# Designing a minibinder against a Kutzneria SRPBCC family protein

An isoleucine near the N-terminus of the target, an SRPBCC family protein from Kutzneria, sits at the centre of this site. Its backbone pairs with the third strand of an 82-residue minibinder, while binder side chains gather around it. Alongside runs a helical surface bearing a leucine and several arginines.

Target sequence: MPATDLIHTYVVPARPEKVYAHITDPASYVGLSPLVVDVYDIDDTGYTAVERFRLGPFKHDNHIRVTLTAGDNVVASDVRSPGGVRLAHRFELSGHADGCEVVERMHLTAPFGLVRFAASQALGVMRARRAILTSRLED

Starting binder sequence: NKYSDEQKEKLAYEDLKKEYEQKGFSEEEIKEDIKAPEEVETDEDGDTVYIYKVKNPERLGTDPEVQIVIDKDDDRLNKLDV

In silico complex, binder last:
Amino acid sequence: MPATDLIHTYVVPARPEKVYAHITDPASYVGLSPLVVDVYDIDDTGYTAVERFRLGPFKHDNHIRVTLTAGDNVVASDVRSPGGVRLAHRFELSGHADGCEVVERMHLTAPFGLVRFAASQALGVMRARRAILTSRLED
Amino acid sequence: NKYSDEQKEKLAYEDLKKEYEQKGFSEEEIKEDIKAPEEVETDEDGDTVYIYKVKNPERLGTDPEVQIVIDKDDDRLNKLDV
Repeated sequence: MPATDLIHTYVVPARPEKVYAHITDPASYVGLSPLVVDVYDIDDTGYTAVERFRLGPFKHDNHIRVTLTAGDNVVASDVRSPGGVRLAHRFELSGHADGCEVVERMHLTAPFGLVRFAASQALGVMRARRAILTSRLED
Repeated sequence: NKYSDEQKEKLAYEDLKKEYEQKGFSEEEIKEDIKAPEEVETDEDGDTVYIYKVKNPERLGTDPEVQIVIDKDDDRLNKLDV
């Protein structure tokens, strides 16, 4: 099955511990992934996200189970989306003179012909993340 | 486009190279795996994605195709020496 990996590296002006605490809290993902409008069914394996898509006057909500795993400065998510798209994402955190260095890695698999489209959609999410975390967490 | 293509490509290479360095690979191993980007895409919002085909993807734990995202507003772009 076709696959690709996306990597986005940036700095958030907050200590790594603060960033870690935020991204390990499932409730924090509302608006952190810009399409996510709600989170529910939170347990020790993860949460269910409601992603809202808009097509002109129509809107559509996807309910997607996210497996969330937290380790030493690593927070990982695993998602299976409609259309055979699978997304494995992680934040890798480390110290930085200006706060916290964040490396986001996203591994996408999709049926042939769809991986580039899925990657294009994921790019928007990863790009927005730096500004959102900065706004929420800067001292 | 607010920054030169040369500055963005250099940043993308350095970000990918850093992944190897964090895993302890040598300059020789990095040069073996990373060649010129196979493709470069700029989306509607002006962000650039550099698409690499790495020779030994197991070194990073990736598939051969690796995409490095460069935000059009990345503050590092003002500081690169080209």

Every structure and effect described here comes from computational prediction, not measurement. Each step makes substitutions in the binder and is compared with the parent sequence, meaning the best design so far.

Step 1. D15L/E65I replaces Asp15, which rests against target Thr9 from helix 1, and Glu65, which hydrogen-bonds to target Thr4 and forms a salt bridge with target Arg116 from strand 3. The variant underperforms in silico. Ile65 keeps the backbone pairing but loses those side-chain bonds, and Leu15 hardly reaches Thr9. Lost polar contacts may contribute, though either substitution could be responsible.

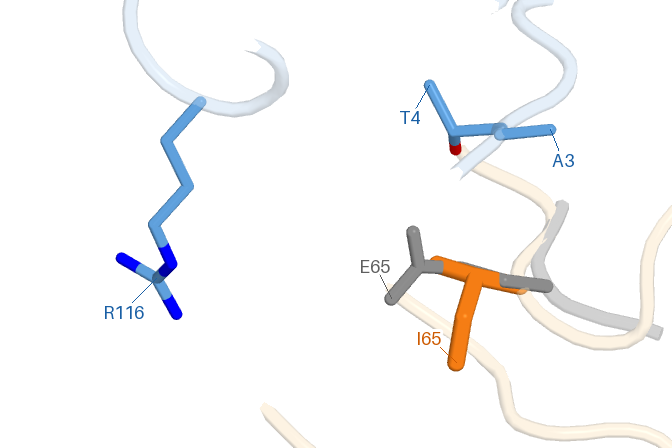
E65I beside target Ala3, Thr4 and Arg116, with the old side chain gray, the new one orange and target residues blue. Throughout, dashed lines are the polar contacts of just the one model drawn; only those that persist from model to model count as bonds in the text.

Step 2. V49W/V69W enlarges valines in strands 2 and 3. Both touch target Leu123, and Val69 also meets target His8 and the Ile7 backbone. This is a far poorer predicted binder, with no reliable placement on the target. Two tryptophans probably overfill the space between the binder's sheet and the target's helix.

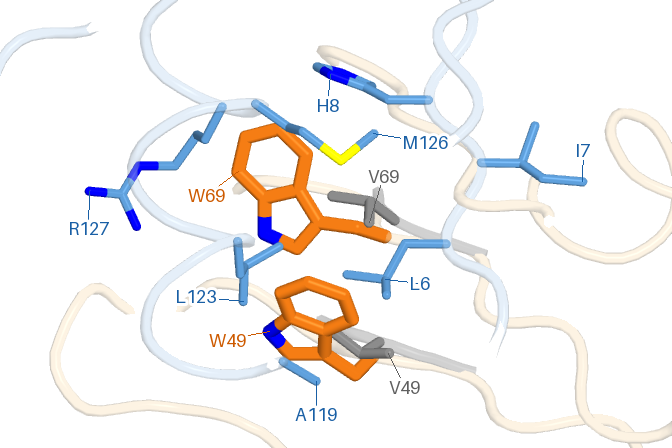
V49W/V69W laid onto the parent's pose, near target His8, Leu123, Met126 and Arg127.

Step 3. D73N removes the charge from a loop aspartate that has a backbone hydrogen bond with target Arg130. In silico, it underperforms the parent sequence. Asn73 only grazes Arg130, and binder Glu65 loses its salt bridge to target Arg116. A negative charge likely helps hold this loop near Arg130.

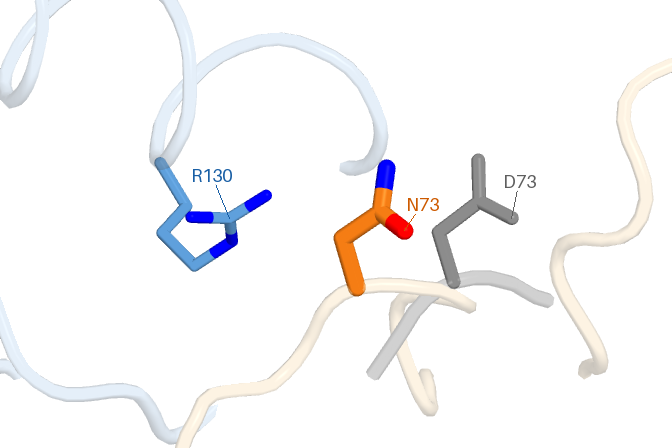
D73N next to target Arg130.

Step 4. Q67T alters the middle of strand 3, where Gln67 pairs with the backbone of target Asp5 and Ile7, hydrogen-bonds to Thr4 and lies against Leu6. The result is a much poorer predicted binder, and its bound arrangement is uncertain. Threonine generally suits strands, so the likelier problem is losing glutamine's particular reach and hydrogen bonding.

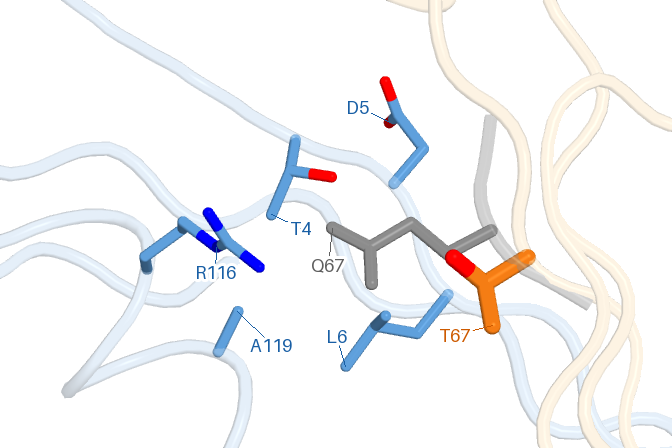
Q67T with target Thr4, Asp5, Leu6, Arg116 and Ala119.

Step 5. E65D/D73N shortens Glu65, the partner of target Thr4, Asp5 and Arg116, and neutralizes Asp73 beside target Arg130. The pair underperforms heavily in silico, yielding no dependable complex. Since D73N alone costs less, the shorter side chain at position 65 appears to add a penalty.

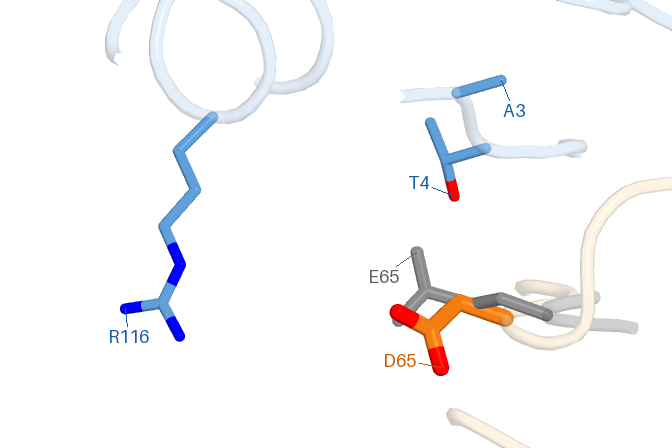
E65D near target Ala3, Thr4 and Arg116.

Step 6. K18R/V69L changes Lys18 in helix 1, salt-bridged to target Glu101, and Val69, which lies against target His8 and Leu123. The variant outperforms in silico and becomes the parent sequence. Arg18 keeps the salt bridge, while Leu69 retains its strand pairing and touches target His8 and Arg127. Nearby, binder Asp71 gains contacts with target His8 and Arg130. Leucine may seat this end of the strand better, but its effect cannot be separated from the arginine's.

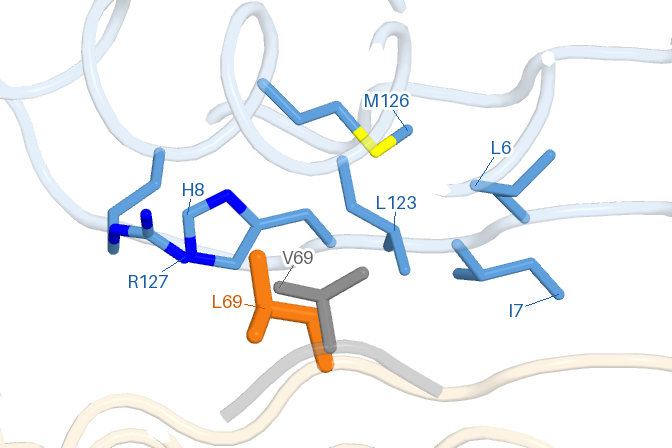
V69L among target Ile7, His8, Leu123 and Arg127.

Step 7. D15A/E65Q neutralizes Asp15, now only brushing target Thr9, and Glu65, which bonds to target Thr4 and the Asp5 backbone. Predicted binding is about the same, so the parent sequence stays. Gln65 keeps only the backbone pairing, while binder Leu60 and Arg76 gain hydrogen bonds to target Arg105 and Thr9, respectively. Neither acid seems essential.

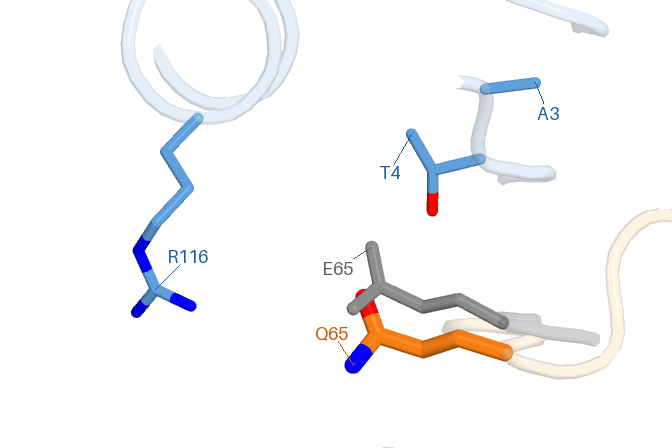
E65Q alongside target Ala3, Thr4 and Arg116.

Step 8. E19R/D73S replaces Glu19 in helix 1, which touches target Ile7 and pairs with Arg105, and Asp73, now salt-bridged to target Arg130. A far poorer predicted binder results, one that cannot be placed with confidence. Arg19 would plausibly repel Arg105 while Ser73 gives up the attraction to Arg130, though their shares are unknown.

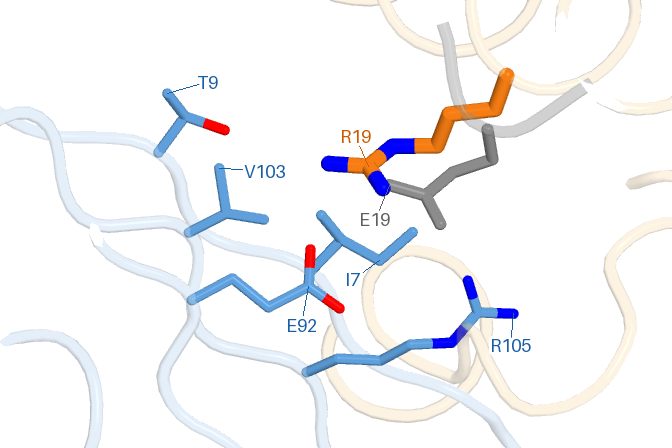
E19R laid onto the parent's pose, near target Ile7, Glu92, Val103 and Arg105.

Step 9. E19D shortens the same glutamate beside target Ile7 and Arg105. It roughly matches the parent sequence in silico and is not kept. Asp19 preserves the salt bridge but leaves Ile7, suggesting that this packing contributes little.

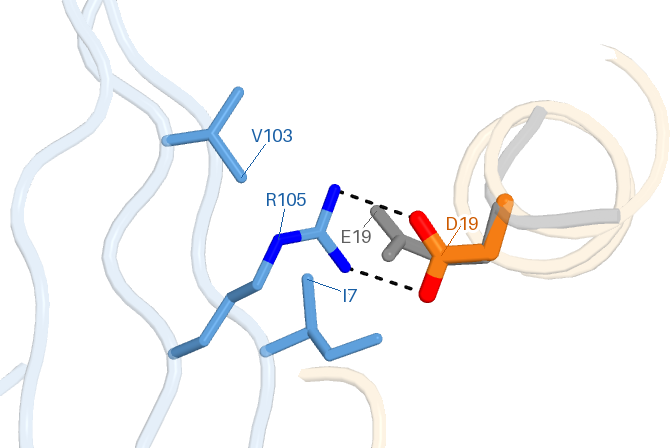
E19D with target Ile7, Val103 and Arg105.

Step 10. E65D/V66T changes neighbours in strand 3: Glu65, bonded to target Thr4 and Asp5, and Val66, which contacts target Asp5 and Ile7. The variant is a poorer predicted binder. Asp65 keeps its hydrogen bonds but no longer packs against Thr4, Thr66 touches only Ile7, and binder Asp73 loses its salt bridge. Aspartate's low strand propensity, or a hydroxyl beside the nonpolar Ile7, could explain the decline.

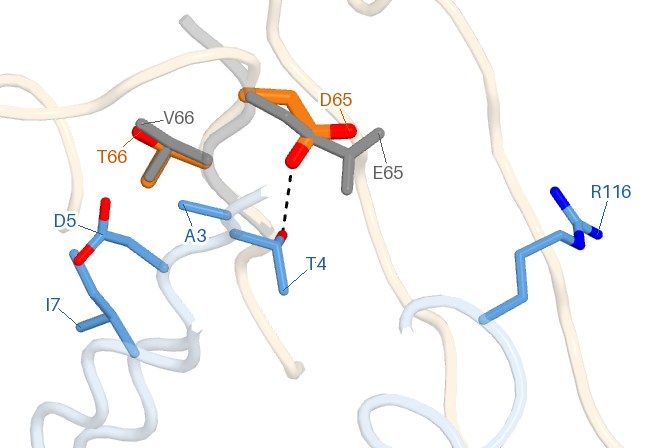
E65D/V66T opposite target Thr4, Asp5, Ile7 and Arg116.

Step 11. R18I/I68Q replaces Arg18, the partner of target Glu101, and Ile68, which leans on target Ile7 from strand 3. It underperforms by a wide margin in silico, and no trustworthy pose emerges. A polar amide may spoil the hydrophobic contact with Ile7, although removing the salt bridge at the same time confounds that reading.

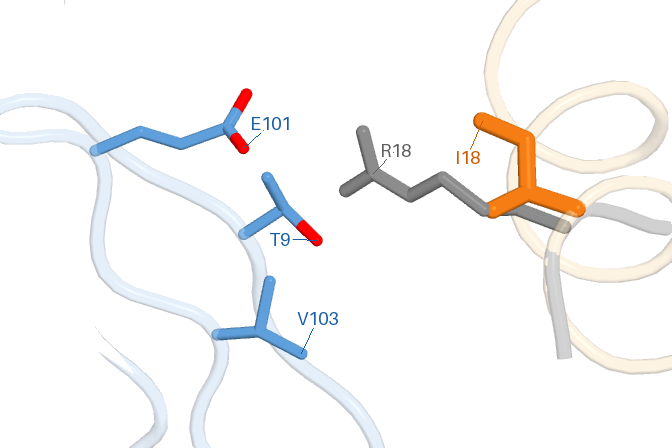
R18I laid onto the parent's pose, near target Thr9, Glu101 and Val103.

Step 12. E19V puts a small nonpolar residue in place of the glutamate contacting target Ile7 and Arg105. This is a better predicted binder, and it is carried forward. Val19 makes only glancing contact with either residue. Elsewhere, binder Asp45, Asp63 and Leu69 gain contacts with target Arg127, Thr4 and Leu123, respectively. The Arg105 salt bridge appears dispensable, but the local contacts do not explain the gain.

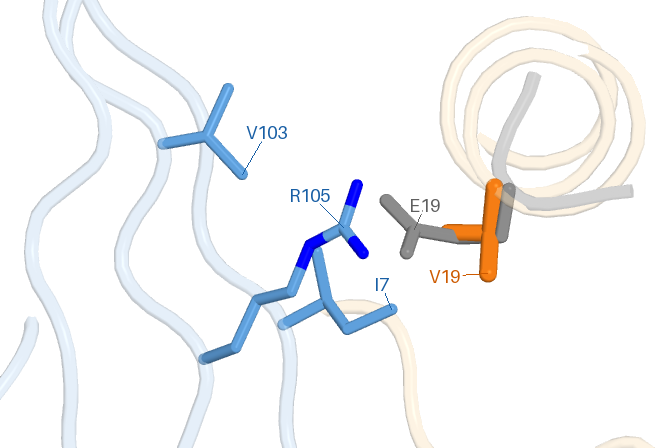
E19V facing target Ile7, Val103 and Arg105.

Step 13. T48V/D63S changes Thr48 in strand 2, which has no lasting target contact, and Asp63, a loop residue that lies along target Ala3 to Asp5 and hydrogen-bonds to target His107. The pair outperforms in silico, and both substitutions join the parent sequence. Ser63 loses the His107 bond but adds hydrogen bonds to Asp5, where previously two negative charges sat close together. Relieved repulsion is a plausible cause, though Val48, still without a steady contact, might help by stabilizing the binder's sheet.

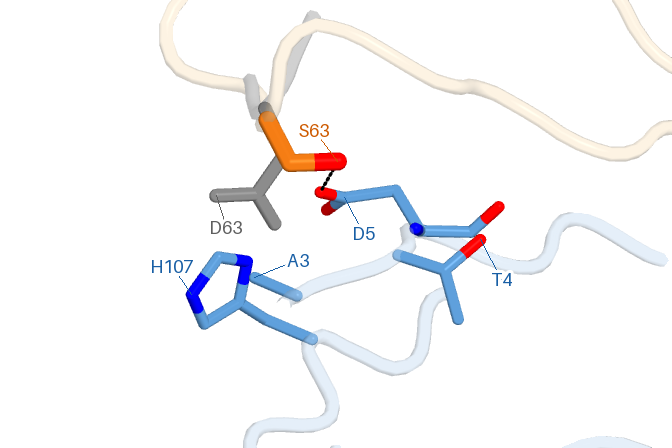
D63S beside target Ala3, Thr4, Asp5 and His107.

Step 14. S63K/Q67W replaces Ser63, hydrogen-bonded to target Asp5, and Gln67, which engages target Thr4 and Leu6. In silico, the variant underperforms badly. Trp67 keeps the strand pairing and spreads onto target Arg116, Ala119 and Leu123, but loses the Thr4 hydrogen bond. Lys63 holds Asp5 only through a backbone bond. The added packing apparently fails to make up for specific polar contacts, though neither substitution is tested alone.

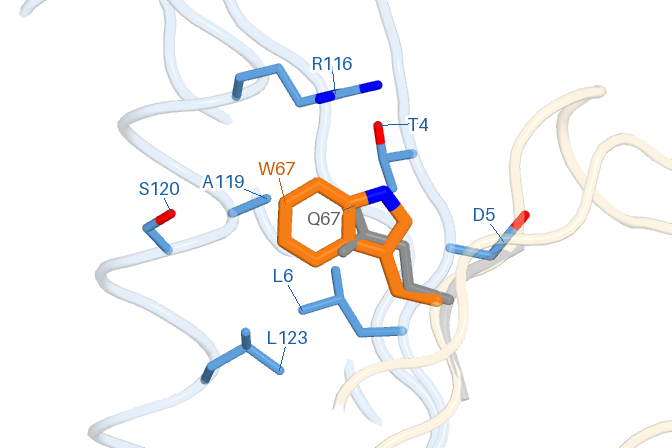
Q67W among target Thr4, Leu6, Arg116, Ala119 and Leu123.

Step 15. D15S/D73N changes Asp15, at the fringe of target Thr9, and Asp73, salt-bridged to target Arg130. It gives a much poorer predicted binder. The binder shifts, both new residues scarcely meet those partners, and binder Ser63 and Glu65 lose some hydrogen bonding. Given step 3, the missing charge at position 73 is the leading suspect.

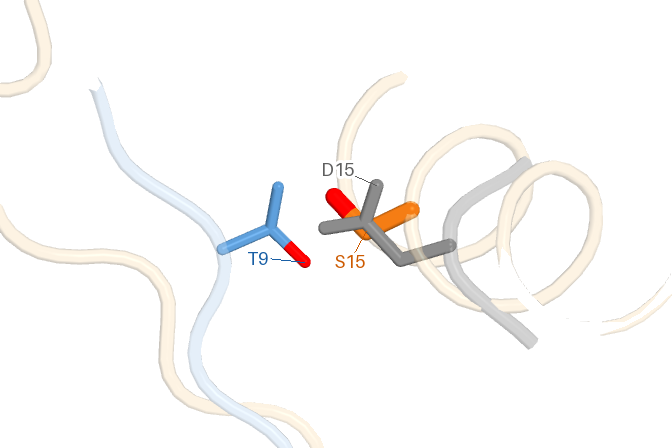
D15S next to target Thr9.

Step 16. L69F places an aromatic ring where Leu69 touches target His8 and Arg127. The variant is level with the parent sequence in silico, so leucine stays. Phe69 keeps those contacts and adds target Leu123. There seems to be room for a ring, but no clear reward for it.

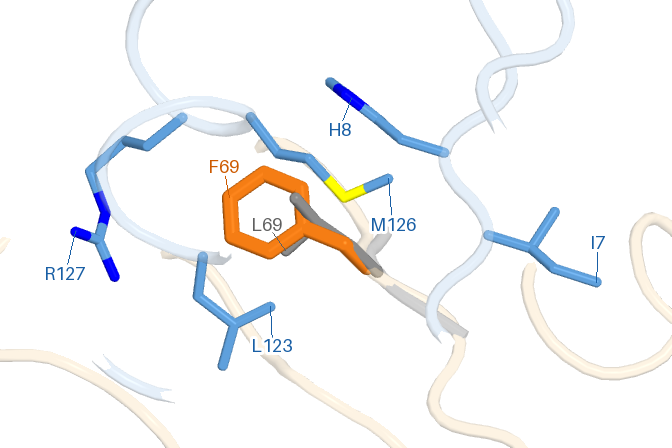
L69F among target His8, Leu123, Met126 and Arg127.

Step 17. E39Q neutralizes the strand 1 glutamate that pairs with target Arg116. Predicted binding hardly changes, and the substitution is not retained. Gln39 has no persistent contact, but binder Glu65 takes up a salt bridge with Arg116, perhaps compensating.

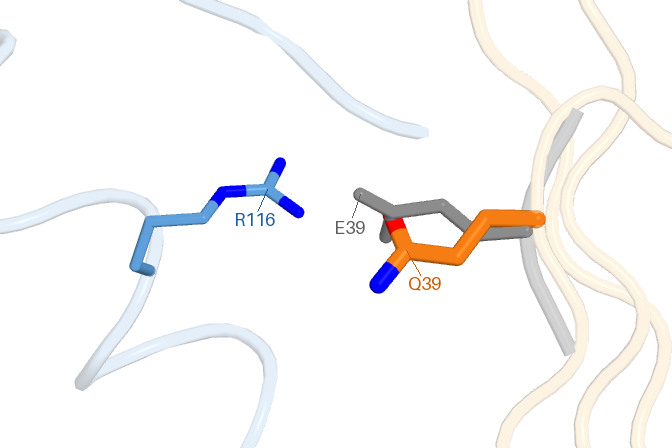
E39Q near target Arg116.

Step 18. R18Y exchanges the arginine paired with target Glu101 for tyrosine. The result is a comparable predicted binder, leaving the parent sequence in place. Tyr18 rests on target Val103 instead, so packing may offset the lost salt bridge. This also makes I68Q the likelier culprit in step 11, without proving it.

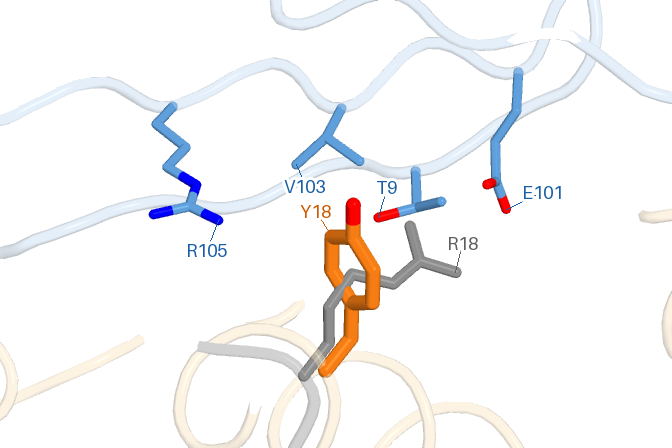
R18Y with target Thr9, Glu101, Val103 and Arg105.

Step 19. S63L/L69K replaces Ser63, bonded to target Asp5, and Leu69, set against target His8 and Arg127. The combination underperforms in silico. Leu63 reaches target His107 but loses serine's extra hydrogen bonds. Lys69 lies against target His8, Leu123 and Arg127, and binder Asp43 loses its salt bridge to Arg127. Either the lost bonds or a positive charge beside that arginine could account for the drop.

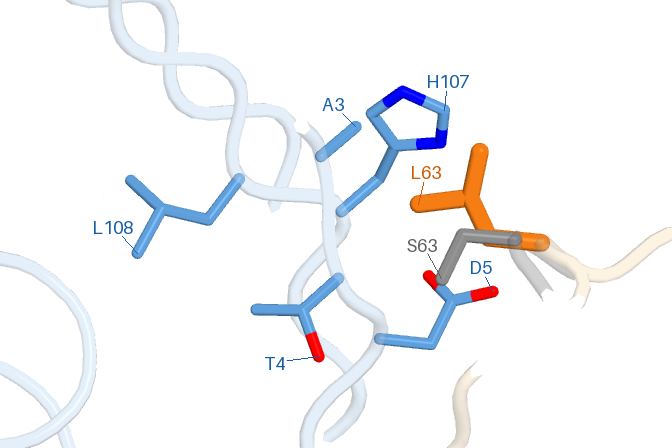
S63L beside target Ala3, Thr4, Asp5 and His107.

The best design is the one from step 13. It carries K18R/E19V/T48V/D63S/V69L and is a far better predicted binder than the start, with a confidently modelled interface.

Final binder sequence: NKYSDEQKEKLAYEDLKRVYEQKGFSEEEIKEDIKAPEEVETDEDGDVVYIYKVKNPERLGTSPEVQILIDKDDDRLNKLDV

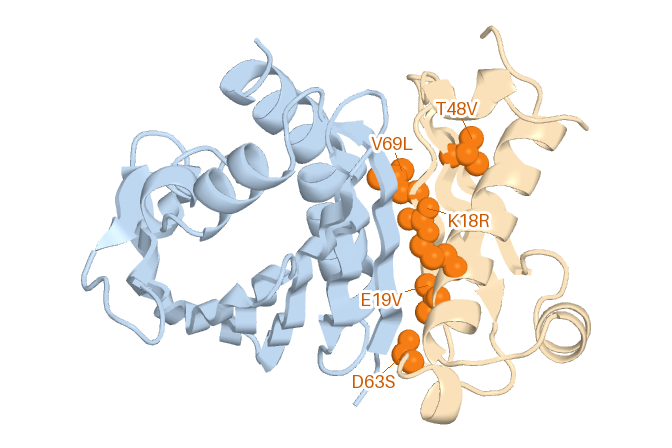
The final complex, with the target pale blue, the binder pale orange and side chains that differ from the start shown as orange spheres.

The predictions favor a binder whose residues 65 to 69 form a strand paired with the backbone of target Asp5 and Ile7. Along it, they favor glutamine at 67 to bond with target Thr4, nonpolar residues at 66 and 68 against target Ile7, and leucine or phenylalanine at 69 beside target His8. Glutamate or glutamine serves at 65. Just before the strand, a small neutral hydrogen-bonding residue at 63 appears to suit target Asp5. Several of these preferences rest on paired substitutions and remain tentative.

Around the strand, the predictions favor aspartate at binder position 73 facing target Arg130, and valine at 19. The best design also keeps Val49 against target Leu123 and acids at 43, 47 and 71 toward target Arg127 and Arg130, while the salt bridges from binder positions 18 and 39 look replaceable. The predictions argue against neutralizing Asp73 or shortening Gln67 and, less certainly, against aspartate at 65, a polar residue at 68, positive charge at 19 or 69, and tryptophan at 49, 67 or 69.